Biochemist: Our target is a response regulator from Nostocaceae, a family of cyanobacteria; such proteins relay signals in bacteria, typically switched by phosphorylation. The sequence may be just one domain of it.
Target sequence: MVDTRIFIVEDEILVAREIEGHLHSLGYHVVGIAASGETALEQIAELQPNLVLVDIVLKGEQDGIAVAQQVRDRFDIPVVYLTAYVDAPTLERAKRTYPFGYILKPGLFHSKKLLKCV
The binder is a nanobody of 125 residues, numbered straight along the chain rather than by an antibody scheme.
Starting binder sequence: QVQLVESGGGSVQAGGSLRLSCAASGRTISDYTMAWFRQAPGKERENVAVIHRSLPITYYAESVKGRFTISRDNAKNTVYLQMNSLKPEDTAVYYCAADGAENFIPLHPAFMDYWGQGTQVTVSS
What does the site on the target look like?

Structural biologist: It mixes greasy and positively charged surface. The target's Phe100, Gly101, Tyr102, Ile103 and Leu104 run through the middle, with Lys95 on one side and Lys113, Lys116 and Cys117 on the other. The binder's CDR3 does most of the work: the backbones of Ile105, Leu107 and His108 pair with the target's Tyr102 and Phe100, while Phe104 packs against the strand. CDR2 adds contacts through His52 and Tyr59. Keep in mind that the structures and the outcomes we discuss are all computed by a structure prediction model, and no experiment has confirmed any of them.

Biochemist: The first trial is N103F + F111D, both in the binder's CDR3. Asn103 pairs through its backbone with the target's Leu104, and its side chain packs on Gly107 and hydrogen-bonds to the backbone of Leu108. Phe111 packs on the target's Val80, Phe100, Lys113, Leu114 and Cys117. Which is predicted to bind more tightly, this variant or the starting design?

Structural biologist: The starting design, by a large margin, so it stays as the reference. The model gives no trustworthy pose for the variant, so there are no new contacts to read. A likely factor is that Asp111 puts a charge where a greasy ring sat, but the two substitutions aren't separated.

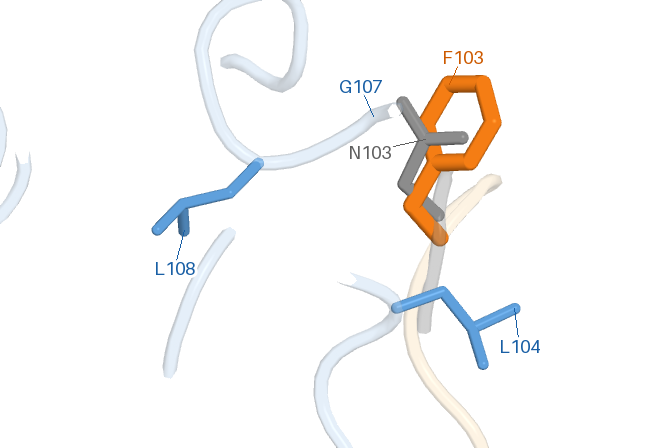
Close-up of N103F, with the old side chain in gray, the new one in orange and the target's Leu104, Gly107 and Leu108 in blue. Here and below, any dashes link polar atoms that lie close in one sampled model; the discussion ignores those that don't recur across predictions.

Biochemist: Next is T28S + F111L. Thr28, in CDR1, has no steady contact with the target. Phe111 has the greasy contacts we just described, and its backbone hydrogen-bonds to the target's Lys113. Is the variant expected to bind better or worse than the best design so far?

Structural biologist: Better, and both substitutions are carried forward. Ser28 still touches nothing steadily. Leu111 packs on the target's Phe100 and Cys117 and keeps the backbone bond to Lys113, while the binder's Ala101 now packs on Lys113. My inference is that a smaller greasy side chain suits this pocket, though the trial credits only the pair.

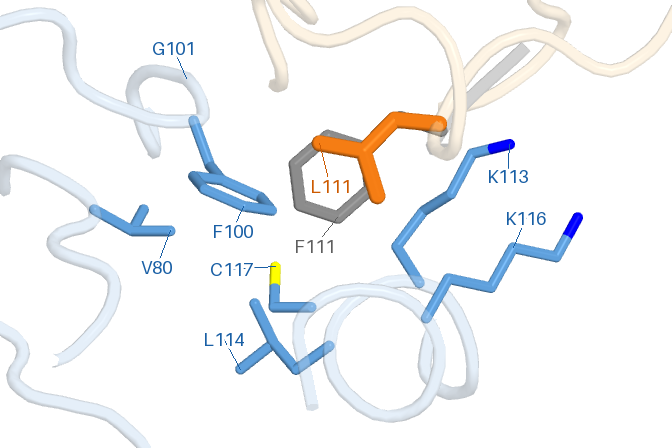
Close-up of F111L beside the target's Phe100, Lys113, Leu114 and Cys117.

Biochemist: Now N103Y + L111F. Asn103 still pairs with the target's Leu104, packs on Gly107 and Leu108, and bonds through its side chain to the backbone of Leu108. Leu111 has the contacts you just gave. Suppose both substitutions are present: is a poorer binder predicted?

Structural biologist: Yes, a poorer one, so neither is kept. Tyr103 holds the backbone pairing and packs on the target's Leu104, Gly107 and Leu108, but its side chain no longer bonds to the backbone of Leu108. Phe111 keeps its backbone bond and touches more of the target, adding Lys113 and Leu114. Extra packing evidently isn't enough here, and the contacts don't show which substitution is at fault.

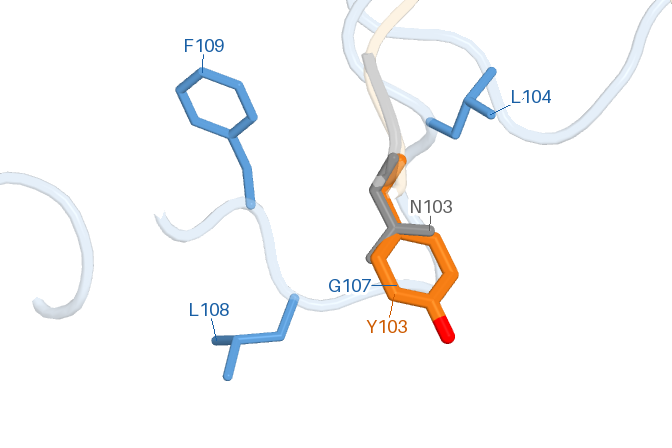
Close-up of N103Y beside the target's Leu104, Gly107, Leu108 and Phe109.

Biochemist: The following trial is D99P + F104K. The binder's Asp99 forms a salt bridge with the target's Lys113, and Phe104 packs on Tyr102, Ile103 and Lys113. Which does the model expect to bind more tightly, the variant or the best design so far?

Structural biologist: The best design so far, and by a wide margin; it remains the reference. The variant has no reliable predicted pose. Charge offers a plausible reason: the pair removes a negative group that faces Lys113 and adds a positive one nearby. The shares of the two can't be told apart.

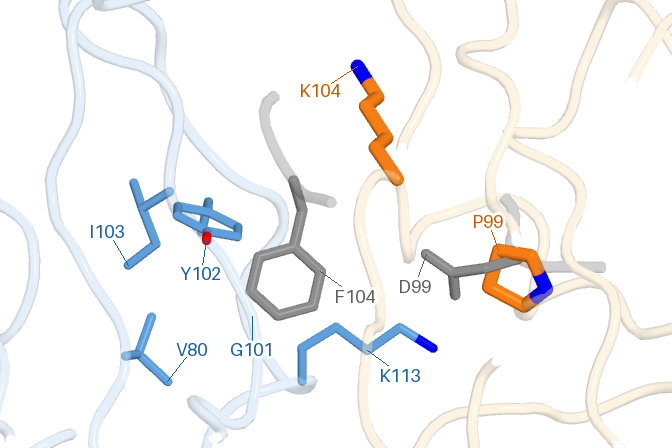
Close-up of F104K and D99P, laid onto the earlier design's pose, with the target's Tyr102, Ile103 and Lys113 among the residues drawn.

Biochemist: L55R + F104S comes next. Leu55, in CDR2, only grazes the target's Leu104, while Phe104 has the packing I just listed. Would this variant be predicted to bind better or worse?

Structural biologist: Much worse, so it is dropped. Arg55 does pack on the target's Leu104, but Ser104 makes only slight contact with Tyr102, Ile103 and Leu104. The binder's Glu62 also loses a salt bridge with the target's Lys95. The small, polar serine probably can't replace the packing of an aromatic ring, though Arg55 may contribute too.

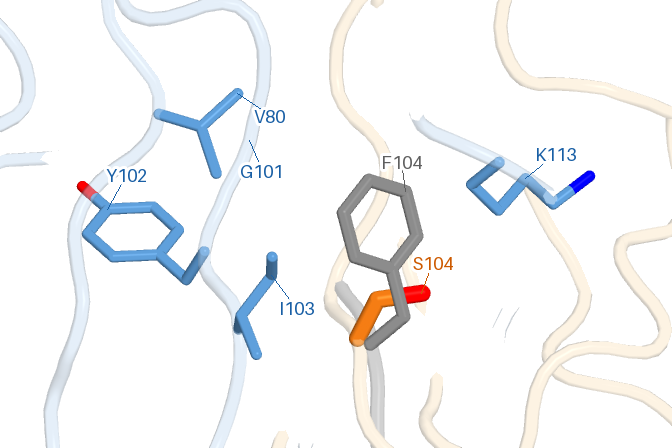
Close-up of F104S beside the target's Gly101, Tyr102, Ile103 and Lys113.

Biochemist: Then F104R, by itself. Phe104 still sits against the target's Tyr102, Ile103 and Lys113. With arginine there, does the model foresee a poorer binder?

Structural biologist: Yes, a far poorer one, and phenylalanine stays. The Arg104 side chain hydrogen-bonds to the backbone of the target's Leu114, and the binder's Asn103 gains a side-chain bond to the backbone of Gly107. Against that, Asp99 loses its salt bridge with Lys113, and Leu111 loses both its packing on Phe100 and its backbone bond to Lys113. I infer that a positive charge is a poor substitute for a greasy ring so close to a lysine.

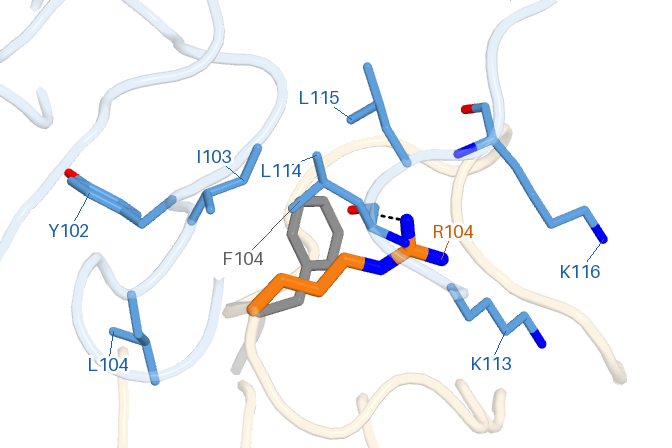
Close-up of F104R beside the target's Tyr102, Ile103, Lys113 and Leu114.

Biochemist: The next substitution is D113T. The binder's Asp113, at the end of CDR3, forms salt bridges with the target's Lys113 and Lys116. Which is predicted to bind more tightly, the variant or the best design so far?

Structural biologist: Neither; they look equivalent, so Asp113 is retained. Thr113 makes a hydrogen bond to the target's Lys113 in place of the salt bridges, and the binder's Ala101 no longer packs on that lysine. Perhaps a polar group is enough here, and the full charge adds little.

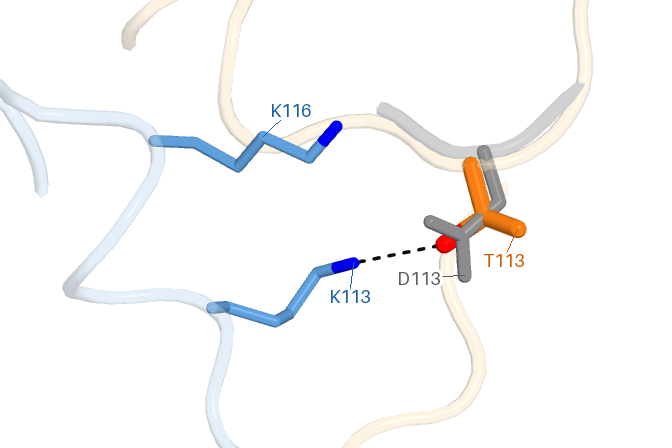
Close-up of D113T beside the target's Lys113 and Lys116.

Biochemist: Now a CDR2 pair, I57L + Y59F. Ile57 packs on the target's Tyr85, and Tyr59 packs on Lys95. Is the variant expected to be better or worse than the best design so far?

Structural biologist: Better, and both substitutions are carried forward. Leu57 packs on the target's Tyr85 and Leu91, and Phe59 on Leu91, Lys95 and Tyr102. The binder's Leu107 also gains packing on Lys95, although Glu62 gives up its salt bridge with that lysine. The likely reason is added greasy contact around Leu91, with the credit belonging to the pair.

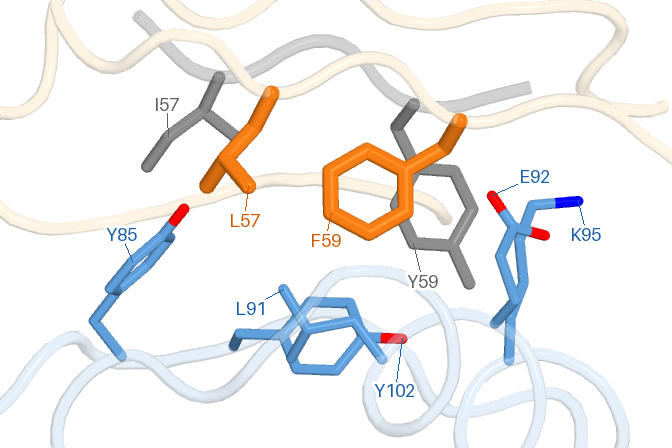
Close-up of Y59F and I57L beside the target's Tyr85, Leu91, Lys95 and Tyr102.

Biochemist: P106G is next. Pro106, in CDR3, makes only light contact with the target's Phe100 and Gly101. Suppose glycine replaces it: is the binder predicted to become a poorer one?

Structural biologist: Yes, much poorer, so proline stays. Gly106 has the same light contacts with the same two target residues, so the contacts don't explain the drop. One possibility is that glycine, being more flexible, holds the loop's shape less well.

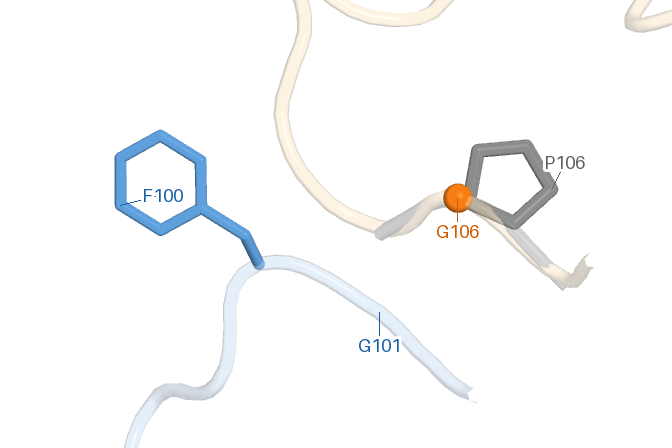
Close-up of P106G beside the target's Phe100 and Gly101.

Biochemist: Next, N103Y without any partner. Asn103 pairs by backbone with the target's Leu104, packs on Gly107 and Leu108, and bonds through its side chain to the backbone of Leu108. Which does the model favor for tighter binding, the variant or the best design so far?

Structural biologist: The N103Y variant, so Tyr103 is carried forward. It keeps the backbone pairing with the target's Leu104 and packs on Lys105 and Leu108. The asparagine's side-chain bond disappears, and Leu57 no longer packs on Leu91. The larger aromatic side chain probably gains more by covering Lys105 and Leu108 than is lost with that bond.

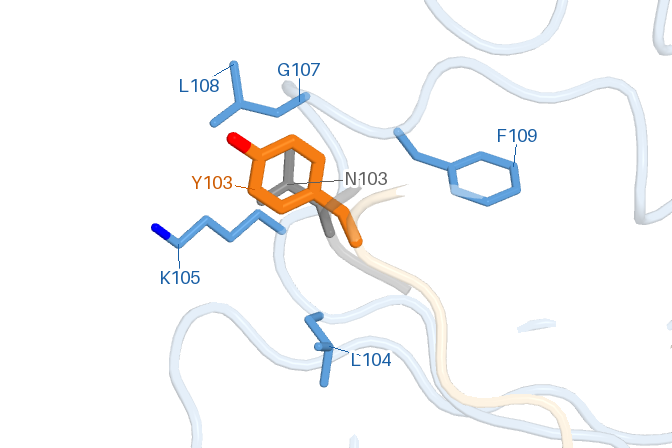
Close-up of N103Y beside the target's Leu104, Lys105, Gly107 and Leu108.

Biochemist: The next trial is L57R. Leu57 now packs on the target's Val86. Would arginine be predicted to improve binding or weaken it?

Structural biologist: Weaken it, and severely; leucine stays. Arg57 has only faint contact with the target's Tyr85 and Val86, and the binder's Tyr103 loses its packing on Lys105. The likely reason is that a charged side chain gains little from a greasy neighbor such as Val86.

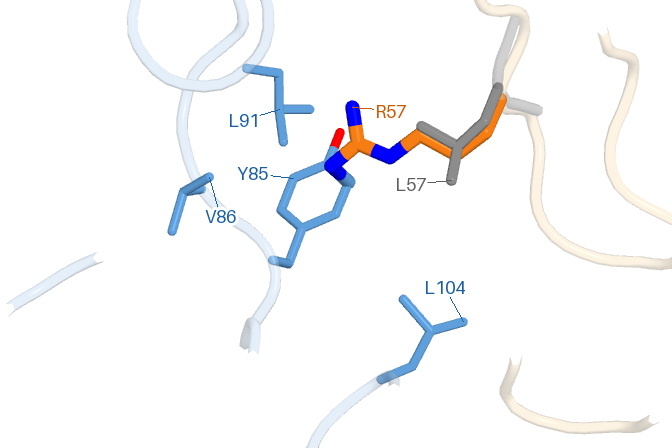
Close-up of L57R beside the target's Tyr85, Val86, Leu91 and Leu104.

Biochemist: Then S54G + Y103G. Ser54, in CDR2, has no steady contact with the target. Tyr103 pairs with Leu104 and packs on Lys105 and Leu108. With both glycines present, is a poorer binder predicted?

Structural biologist: Yes, a poorer one, so both are discarded. Gly54 also touches nothing steadily. Gly103 keeps its backbone pairing with the target's Leu104 and extends it to Lys105, but it has no side chain to pack with. That loss of packing is the likelier cause, though S54G isn't excluded.

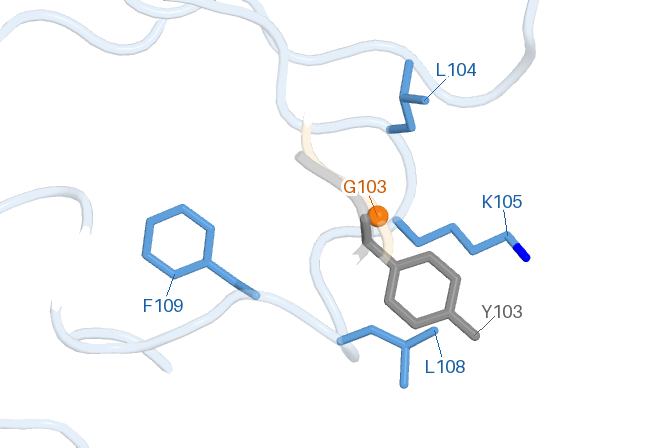
Close-up of Y103G beside the target's Leu104, Lys105, Leu108 and Phe109.

Biochemist: Now L111F alone. Leu111 packs on the target's Phe100, Lys113, Lys116 and Cys117, and its backbone bonds to Lys113. Which is predicted to bind more tightly, the variant or the best design so far?

Structural biologist: The best design so far, clearly, and leucine is kept. Phe111 reaches the target's Val80 and Leu114 but loses contact with Lys116 and the backbone bond to Lys113. Elsewhere, His52 loses its packing on Leu104, and Tyr103 on Lys105. I infer that the ring is too bulky to fit without disturbing its surroundings.

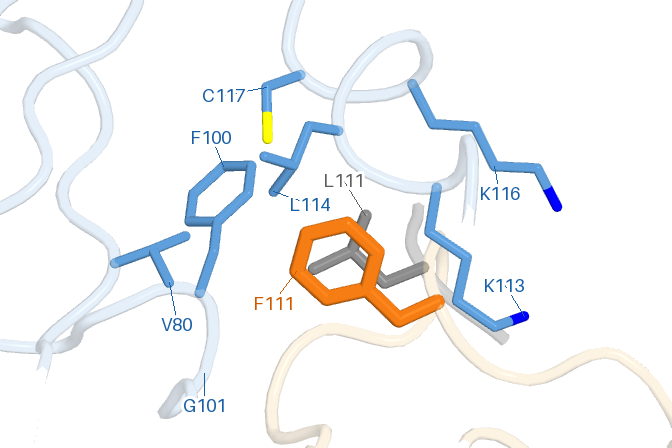
Close-up of L111F beside the target's Val80, Phe100, Lys113, Leu114 and Cys117.

Biochemist: A101F + Y103R follows. Ala101 lightly touches the target's Ser111 and Lys113, and Tyr103 has its usual place by Leu104, Lys105 and Leu108. Is this pair expected to do better or worse?

Structural biologist: Far worse, so neither is kept. Phe101 packs on the target's Lys113. Arg103 keeps the backbone pairing and packs on Leu104 and Gly107, but not on Lys105 or Leu108. Three binder residues, His52, Phe104 and Leu111, each lose a contact as well. Arginine's positive charge may be unwelcome near Lys105, but the trial can't separate it from the bulk added at 101.

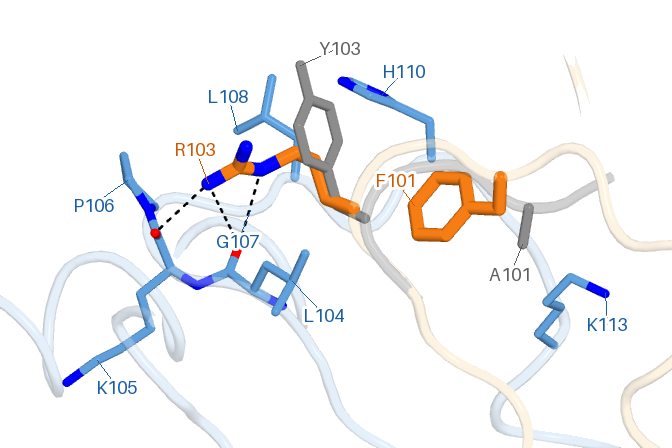
Close-up of Y103R and A101F, with the target's Leu104, Lys105, Gly107, Leu108 and Lys113 among the residues drawn.

Biochemist: Next is L57I + L111F. Leu57 packs on the target's Val86, while Leu111 packs on Phe100, Lys113, Lys116 and Cys117 and has its backbone bond to Lys113. Would the two together make a poorer binder, by prediction?

Structural biologist: Yes, a far poorer one, and both leucines stay. Ile57 packs on the target's Tyr85 instead of Val86. Phe111 packs on Val80, Phe100 and Cys117, again without the backbone bond, and Leu107 loses its contacts with Lys95 and Pro99. L111F is already strongly unfavorable alone, so its bulk may account for much of this; the effect of Ile57 stays unknown.

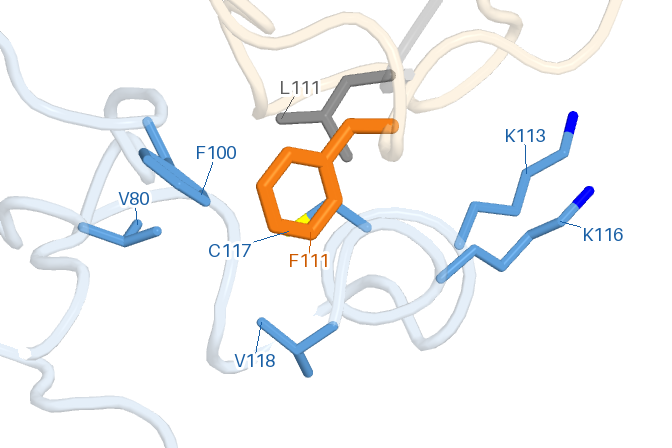
Close-up of L111F beside the target's Val80, Phe100, Lys113, Lys116 and Cys117.

Biochemist: Then F104N + I105E. Phe104 packs on the target's Tyr102, Ile103, Phe109 and Lys113. Ile105 pairs by backbone with Tyr102 and packs on Tyr102 and Leu104. Which has the tighter predicted binding, the variant or the best design so far?

Structural biologist: The best design so far, by a large margin, and it is unchanged. The model settles on no dependable pose for the variant. Putting a polar and a charged side chain where two greasy ones packed is the probable problem, with the blame shared between them.

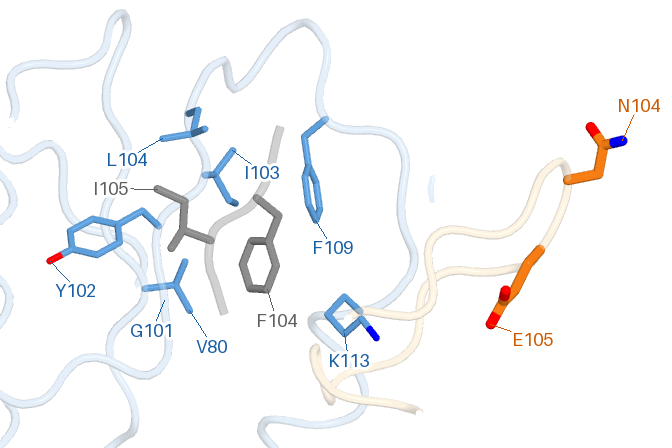
Close-up of F104N and I105E, laid onto the earlier design's pose, with the target's Tyr102, Ile103, Leu104, Phe109 and Lys113 among the residues drawn.

Biochemist: And D99F + Y103F? Asp99 forms its salt bridge with the target's Lys113, and Tyr103 pairs with Leu104 and packs on Lys105 and Leu108. Is the variant predicted to bind better or worse?

Structural biologist: Far worse, so both original residues stay. Phe99 finds no steady contact, and the salt bridge is gone. Phe103 keeps the backbone pairing but packs on the target's Gly107 instead. Losing the negative charge opposite Lys113 is a reasonable suspect, though Y103F could matter too.

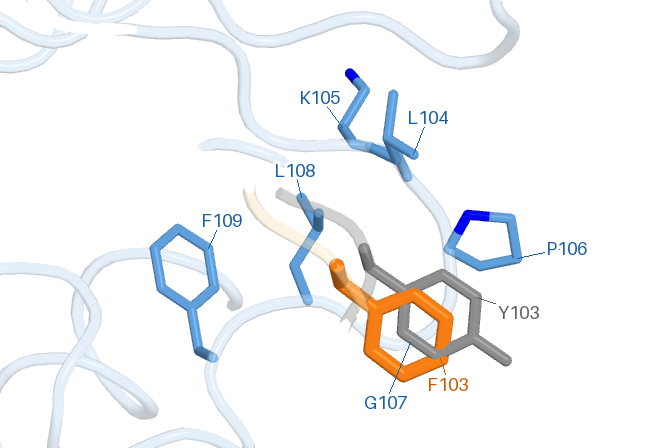
Close-up of Y103F beside the target's Leu104, Lys105, Gly107 and Leu108.

Biochemist: So which design leads overall?

Structural biologist: The one that took up N103Y. It carries T28S, I57L, Y59F, N103Y and F111L, and is predicted to bind far better than the starting design, with a confident modelled interface.
Final binder sequence: QVQLVESGGGSVQAGGSLRLSCAASGRSISDYTMAWFRQAPGKERENVAVIHRSLPLTFYAESVKGRFTISRDNAKNTVYLQMNSLKPEDTAVYYCAADGAEYFIPLHPALMDYWGQGTQVTVSS

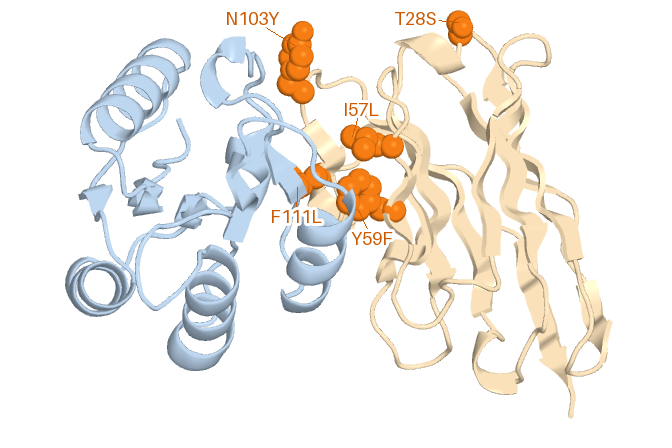
The whole final complex, with the target in pale blue, the binder in pale orange and the side chains that differ from the start as orange spheres.

Biochemist: What, then, does this target want from a binder?

Structural biologist: The predictions favor a greasy CDR3 core framed by a few well-placed polar groups. Position 104 wants phenylalanine against the target's Tyr102 and Ile103: arginine fails there alone, and lysine, serine and asparagine fail in pairs. Position 111 wants leucine, since phenylalanine is much worse by itself in the improved design. At 103, tyrosine beats asparagine, while glycine, arginine and phenylalanine all do poorly, though only in company with other substitutions.

Biochemist: And around that core?

Structural biologist: In CDR2, leucine at 57 and phenylalanine at 59 are favored as a pair, and arginine at 57 is to be avoided. Asp99 looks worth keeping opposite the target's Lys113, although both of its replacements came with a partner. Position 113 is more forgiving, as threonine does about as well as aspartate. Proline at 106 should stay even though it touches little. The backbone pairing of 105, 107 and 108 with the target's Tyr102 and Phe100 is worth preserving, though it is hardly tested here. Above all, the predictions advise against placing positive charge beside the target's lysines, or polar groups where the greasy core packs.